The target was a STAS domain-containing protein from Nitrospirota: MMTEPSGTNTPQAQAENPRHLAPIGDLSIFEAGEFKEALVKLMANEGLVSLDLSNVDRVDTAAIQLMLAARKQARMLVMGIPEDLQDKLKQLGFTGQLSE

And here is the nanobody we started from: AVQLQASGGGFVQPGGSLRLSCAASGFTFSRALMGWFRQAPGKEREFVSAINAGDGNTYYADSVKGRFTISRDNSKNTVYLQMNSLRAEDTATYYCARFGKYAILGDGAEYYVDVWGQGTQVTVSS

Predicted structure:
Amino acid sequence: MMTEPSGTNTPQAQAENPRHLAPIGDLSIFEAGEFKEALVKLMANEGLVSLDLSNVDRVDTAAIQLMLAARKQARMLVMGIPEDLQDKLKQLGFTGQLSE
Amino acid sequence: AVQLQASGGGFVQPGGSLRLSCAASGFTFSRALMGWFRQAPGKEREFVSAINAGDGNTYYADSVKGRFTISRDNSKNTVYLQMNSLRAEDTATYYCARFGKYAILGDGAEYYVDVWGQGTQVTVSS
């Protein structure tokens, strides 16, 4: 659920630096707790946020579920999705659900 | 050992320019989030700029937007800070930094610096 706007413009004409998270390395079940905490911090403020996956290596189903849940809760631009992850999303039936 | 070595500081008149360099070693530089902080005498160290490893997105403190430009050269393991239109309030020791894996940049940033470089002094005086 999006928080209600409190008299501010939803798109900021001058906002060129959304809150940004760019994890590096593996996003597996072993990292899921830390990754979840990072996603919660990323979404703590209102507005557009971005998640850059171009430097991740392995992404398992736990991390995918966390990212899908985050996209439902916030305006999140997900970028740099590696080809391996794109293929995995397709195989799991989530084609387009992370990038769109 | 992980090392960050900053250089390029000096004395400059207001309105002048300086370019800082930070040479990195001991880690995979091309995959690191890098940035610059500064500390004036008697003040807390503050964020200046950051550059992402991925598509190279850049982030700036409001006080330096439009005047400072961060960049990186992955072939030289070096991050740069081009400082233009310098003001007296830019006088500080400037520190190169490597951010932790889950640093959040941009508006309302939350920084976890895991490696600090030694500083280089920038003095802006008429």

Residues are numbered sequentially along each chain, not by an antibody scheme. Every structure and binding effect was computed, and none was measured.

The site ran along the target's strand R19 to P23, with a helix carrying E34 to K41 on one side and a polar patch, D52 to D57, on the other. The binder's CDR3 lay along the strand and helix, while its R31 paired with target D57.

## Trial 1: A53S/G54R

Upon A53S/G54R, the complex was predicted to form more readily. Both CDR2 positions had only grazed target N55. Now the serine hydrogen-bonded to N55, while the arginine bonded to the backbone of target S54 and formed a salt bridge with D57. Polar donors plausibly suited this acidic patch, and both edits were kept.

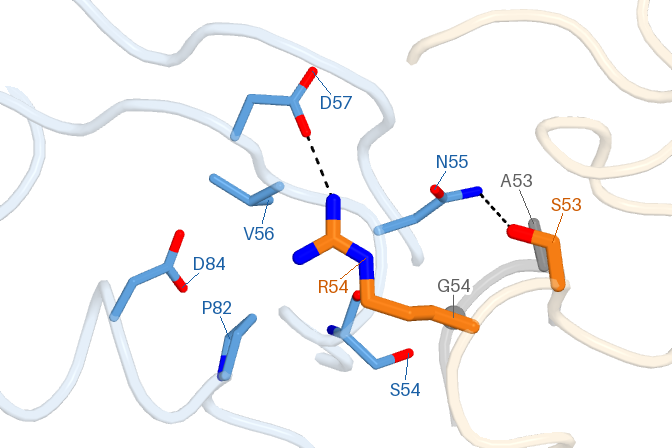
A53S/G54R beside target S54, N55 and D57, with old side chains gray, new ones orange and target residues blue. In every panel, a dashed line is a polar contact in that particular model; the text follows the consensus of the predictions, so the two can differ.

## Trial 2: N52R/Y102H

The N52R/Y102H variant showed far poorer predicted binding than the best design so far, and could not be placed reliably. In CDR2, N52 had hydrogen-bonded to target D52, S54 and N55. In CDR3, Y102 had nestled among target P23, L27, E34, F35 and A38. Arginine may have been too long, or histidine too polar. Neither was kept.

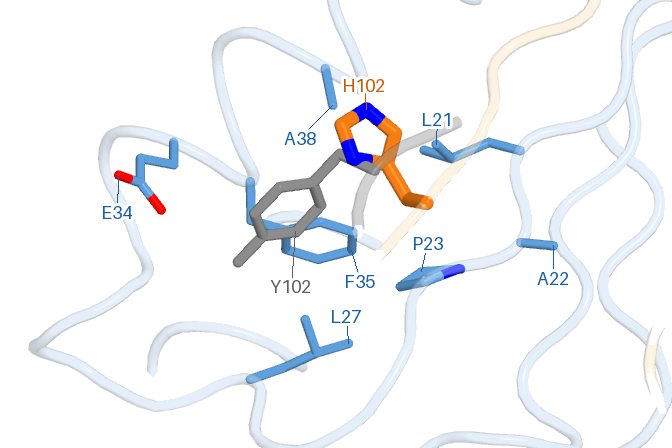
Y102H laid onto the earlier pose, near target P23, L27 and F35.

## Trial 3: R54Y/G100Y

Under R54Y/G100Y, predicted affinity went down sharply, and the pair was dropped. Binder position 100, previously just brushing target I24, gained a hydrogen bond to E34. But binder Y54 found no lasting partner, the arginine's salt bridge was gone, and the nanobody shifted.

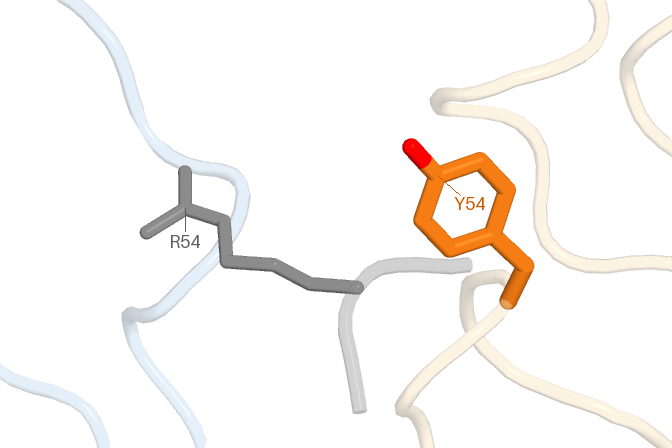
R54Y with the old binder laid onto the new pose, and no target residue close enough to draw.

## Trial 4: Y102N/L105S

As a variant of the best design so far, Y102N/L105S was a much weaker predicted binder, with no dependable placement. It gave up both the ring at 102 and the CDR3 leucine resting on target H20. Small polar replacements probably buried too little surface.

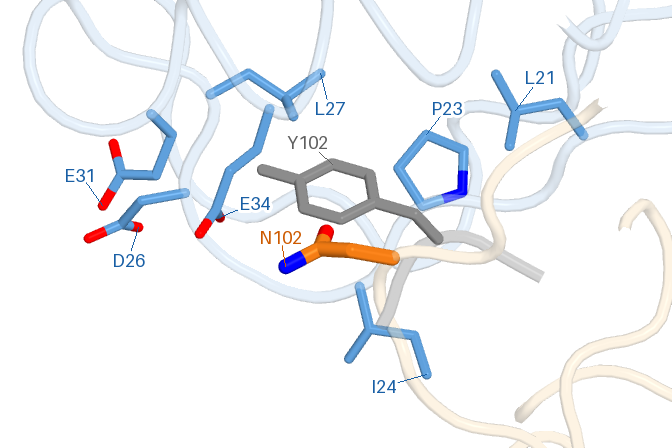
Y102N laid onto the earlier pose, near target P23, L27 and E34.

## Trial 5: Y102E/I104E

Basically, Y102E/I104E pushed predicted binding far downward, leaving no convincing complex. Binder I104 had sat against target R19, L21, K41 and L42. Both edits put charge where hydrophobic side chains had been, and stripping water from a carboxylate is costly, which may explain the loss.

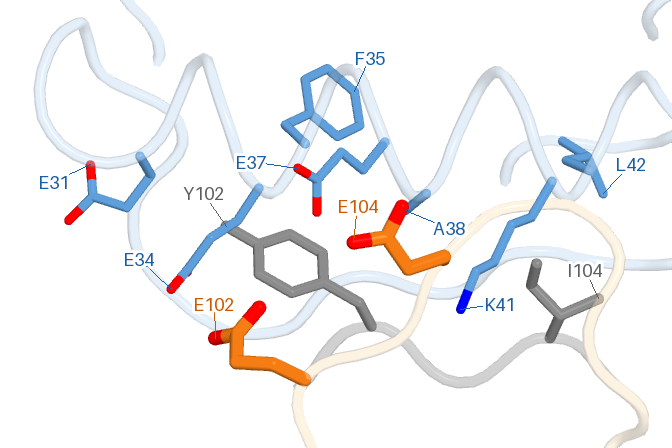
Y102E/I104E laid onto the earlier pose, facing target E34, F35, A38 and K41.

## Trial 6: R31Q/I104V

According to the prediction, R31Q/I104V bound far worse than the best design so far, and its position was uncertain. Glutamine lacked the charge that had paired CDR1 with target D57, and valine offered less reach toward target L21 and L42. Either could have mattered.

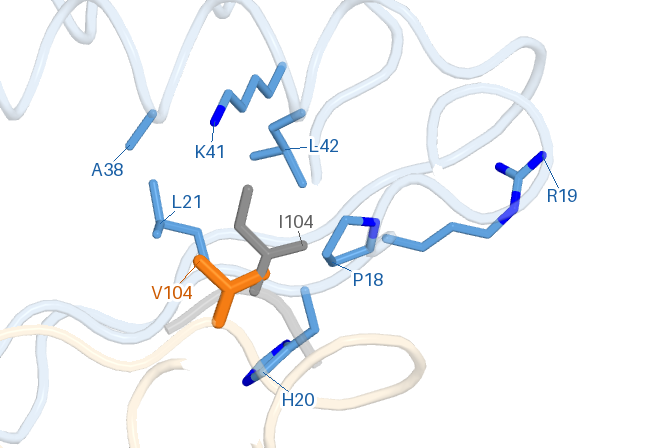
I104V among target R19, L21, K41 and L42.

## Trial 7: N52Y/Y59Q

Upon N52Y/Y59Q, the modelled complex formed less readily. Binder position 52 traded its bonds to the polar patch for contacts with target H20 and A22. Binder Y59 had leaned on target H20 and M79 and bonded to D52, whereas glutamine only skimmed H20. Binder R54 also lost its salt bridge, suggesting a wider disturbance of CDR2.

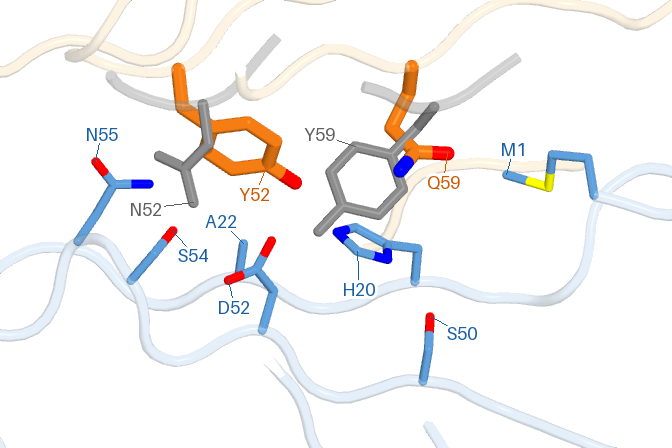
N52Y/Y59Q beside target H20, A22 and D52.

## Trial 8: Y59V/I104V

The Y59V/I104V variant showed much poorer computed binding and no trustworthy arrangement. Both side chains shrank, presumably withdrawing from target H20 and M79 on one side of the strand and L21 on the other.

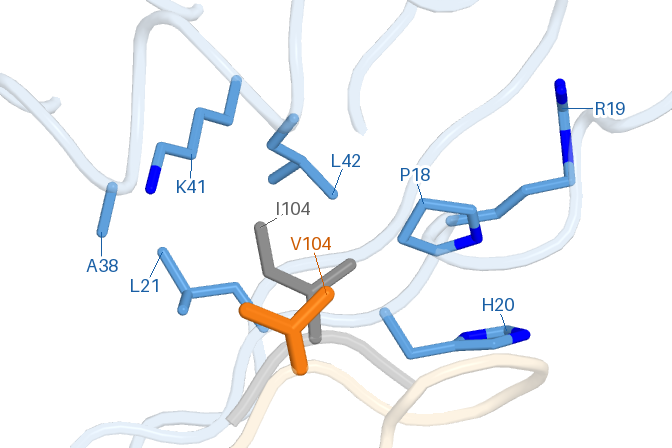
I104V near target L21, A38 and L42.

## Trial 9: R54E/Y102V

Under R54E/Y102V, predicted affinity fell steeply, and no clear binding mode emerged. Glutamate could have repelled target D57, the arginine's former partner, while valine lacked the ring that had covered target P23 and F35. The design from trial 1 remained the best so far.

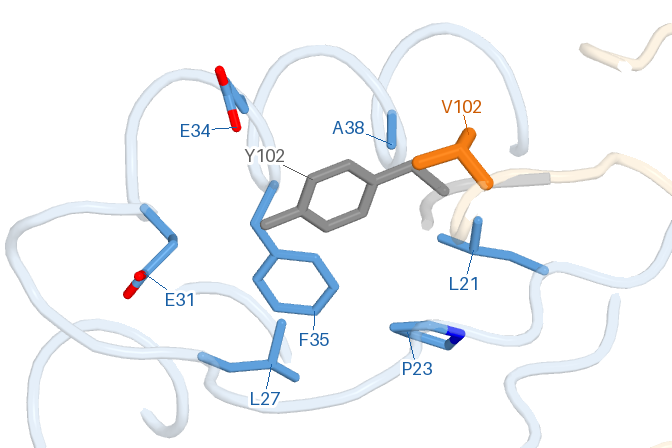
Y102V laid onto the earlier pose, near target P23, L27 and F35.

## Trial 10: D55Q/A103S/L105S

As a variant of the best design so far, D55Q/A103S/L105S was a far weaker predicted binder that never docked convincingly. Binder D55 had touched target S54, while binder A103 and L105 had paired, backbone to backbone, with target A22 and H20. Serine can make those bonds too, so the backbone contacts alone did not explain the loss.

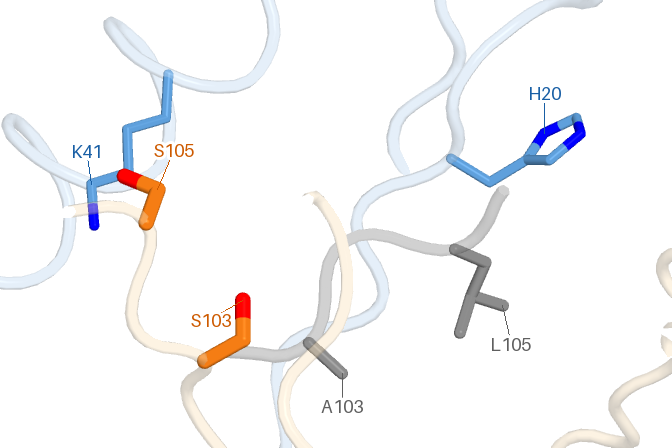
A103S/L105S laid onto the earlier pose, with target H20 and K41.

## Trial 11: N52L/Y102F/D107P

Basically, N52L/Y102F/D107P pushed predicted binding upward. Leucine replaced the asparagine's hydrogen bonds with packing against target A22 and N55. Phenylalanine kept the tyrosine's neighbours, suggesting that the hydroxyl was dispensable. Proline hardly met target R19, but may have stiffened CDR3. No single edit could take the credit, and all three went forward.

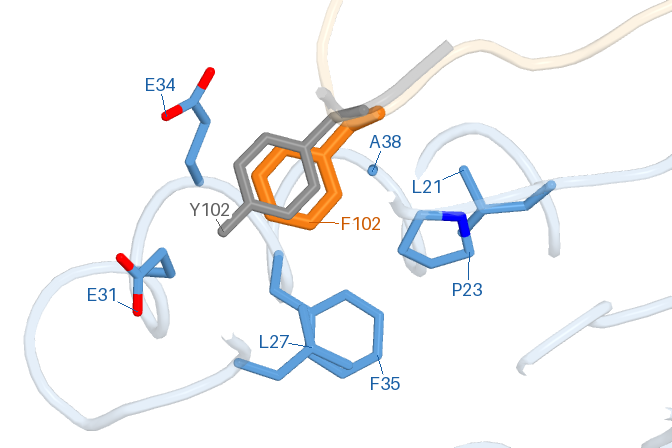
Y102F among target P23, L27, E34, F35 and A38.

## Trial 12: D55R/I104L

According to the prediction, D55R/I104L bound about as well as the best design so far. The arginine made fuller contact with target S54. The leucine kept target L21 and K41 but exchanged R19 and L42 for P18, and the binder shifted. With no clear gain, the pair was set aside.

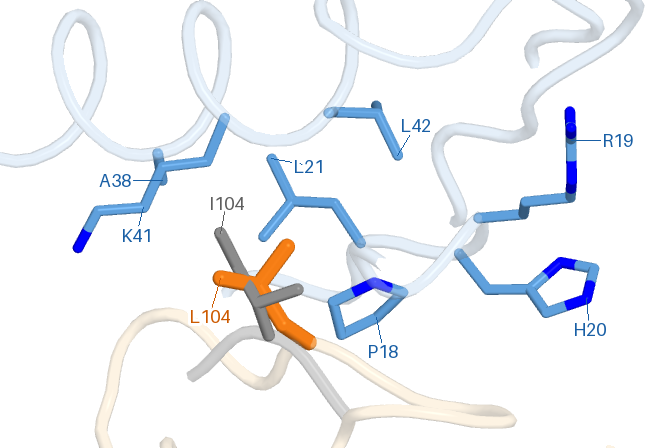
I104L beside target P18, L21 and K41.

## Trial 13: R54I/P107S

Upon R54I/P107S, the complex was predicted to form far less readily. The serine's backbone gained a hydrogen bond to target R19. Isoleucine, though, lay against target D52 and S54 with no charge to offer D57. The binder moved, possibly for want of that anchor.

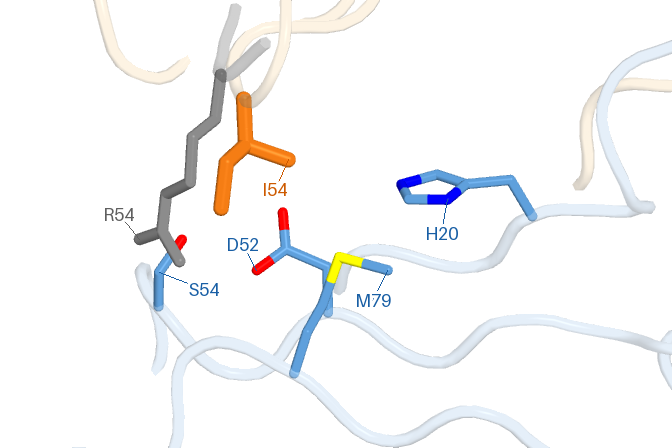
R54I near target D52 and S54, with the old binder laid onto the new pose.

## Trial 14: L33A/I104L

The L33A/I104L variant showed better predicted binding, and both edits were kept. In CDR1, alanine largely let go of target I24. Binder L104 again met target P18, L21 and K41, while binder A103 settled against target A22 and binder Y112 against P18. Trimming position 33 may have helped CDR3 seat itself, but neither edit was tried alone.

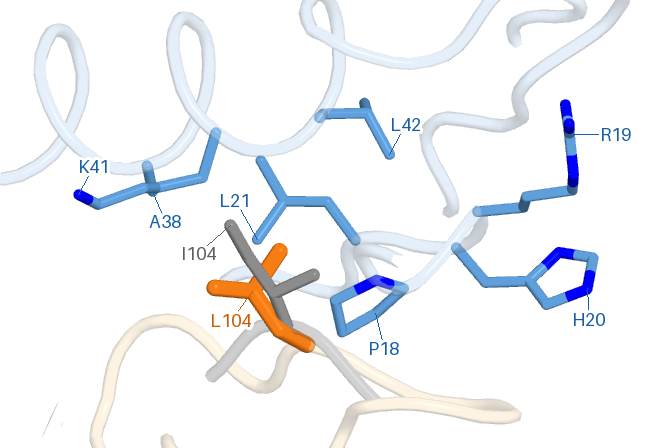
I104L with target P18, L21, K41 and L42.

## Trial 15: P107L/Y111F

Under P107L/Y111F, computed affinity went a long way down. The proline had rested on target E16, where leucine found no stable hold. The ring at binder position 111 moved from target M2 and A15 to P5 and I24 as the nanobody took a different pose. Losing either the proline's rigidity or the tyrosine's hydroxyl may have unsettled CDR3.

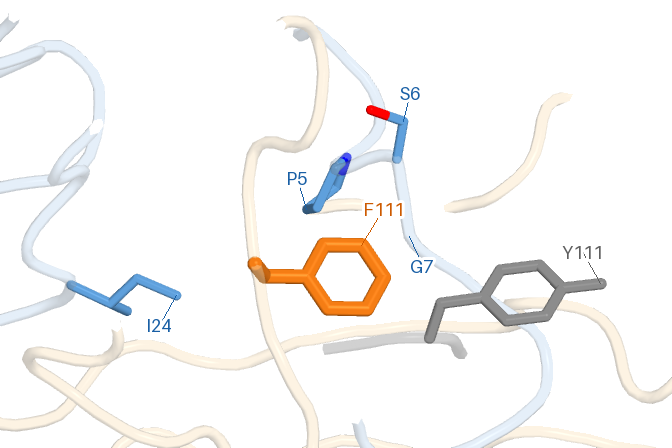
Y111F near target P5 and I24, with the old binder laid onto the new pose.

## Trial 16: L104I/P107D

As a variant of the best design so far, L104I/P107D was a much weaker predicted binder. Both edits restored starting residues. Isoleucine regained target R19 and L42, and aspartate hydrogen-bonded to target N17 and R19. But the binder slid, and its L52 left target A22 and N55. The new bonds apparently did not repay that displacement.

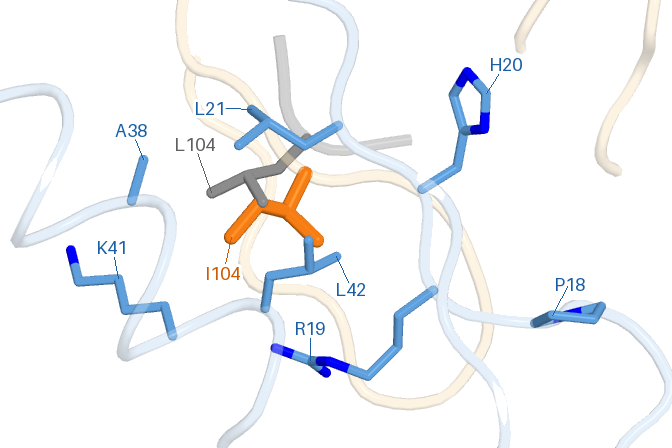
L104I among target R19, L21, K41 and L42.

## Trial 17: F102Y/L105T

Basically, F102Y/L105T pushed predicted binding steeply downward, with no reliable complex. Tyrosine had served at 102 before, which cast some suspicion on threonine. Binder L105 had paired with the backbone of target R19 and H20, and a polar, beta-branched replacement might have disturbed that fit.

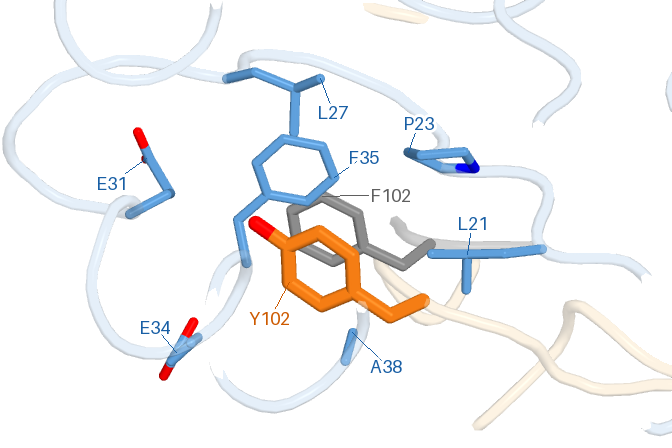
F102Y beside target P23, L27, E34 and F35.

## Trial 18: K101R/L105T

According to the prediction, K101R/L105T bound far worse than the best design so far. Arginine kept the lysine's bonds to the backbone of target I24 and D26 and added a salt bridge to E31. Yet threonine lost the backbone bond to target R19, the pose shifted, and binder S53 released target N55. The extra charge pair was evidently not enough.

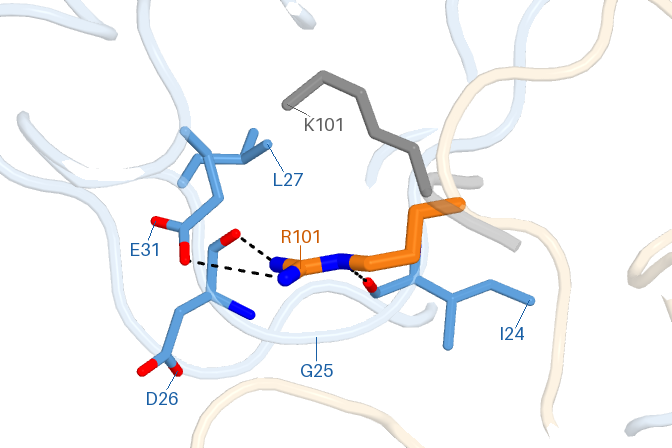
K101R near target I24, D26 and E31, with the old binder laid onto the new pose.

## What this target wants

The best design overall came from trial 14. It carried L33A/N52L/A53S/G54R/Y102F/I104L/D107P and was predicted to bind far better than the start, with a confidently modelled interface.

Its sequence was: AVQLQASGGGFVQPGGSLRLSCAASGFTFSRAAMGWFRQAPGKEREFVSAILSRDGNTYYADSVKGRFTISRDNSKNTVYLQMNSLRAEDTATYYCARFGKFALLGPGAEYYVDVWGQGTQVTVSS

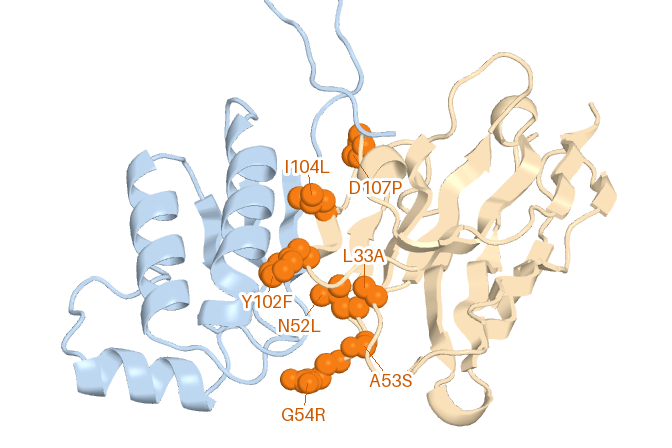
The final complex, with the target pale blue, the binder pale orange and side chains changed from the start as orange spheres.

So what did the predictions favor? They favored a CDR3 whose backbone, at K101, A103 and L105, paired with the target from R19 to I24. Along it went an aromatic ring at 102 against target P23, L27 and F35, a leucine or isoleucine at 104 against target L21, leucine at 105 and proline at 107.

At the polar patch, they favored binder arginines at 31 and 54 facing target D57, with binder L52 and S53 against target N55. Binder Y59 covered target H20 and M79, and a small residue sufficed at binder position 33.

They disfavored variants that removed those arginines, shrank 59 or 104, or put small polar or acidic side chains at 102, 104 or 105. Since the edits always came in groups, each of these preferences remains an inference.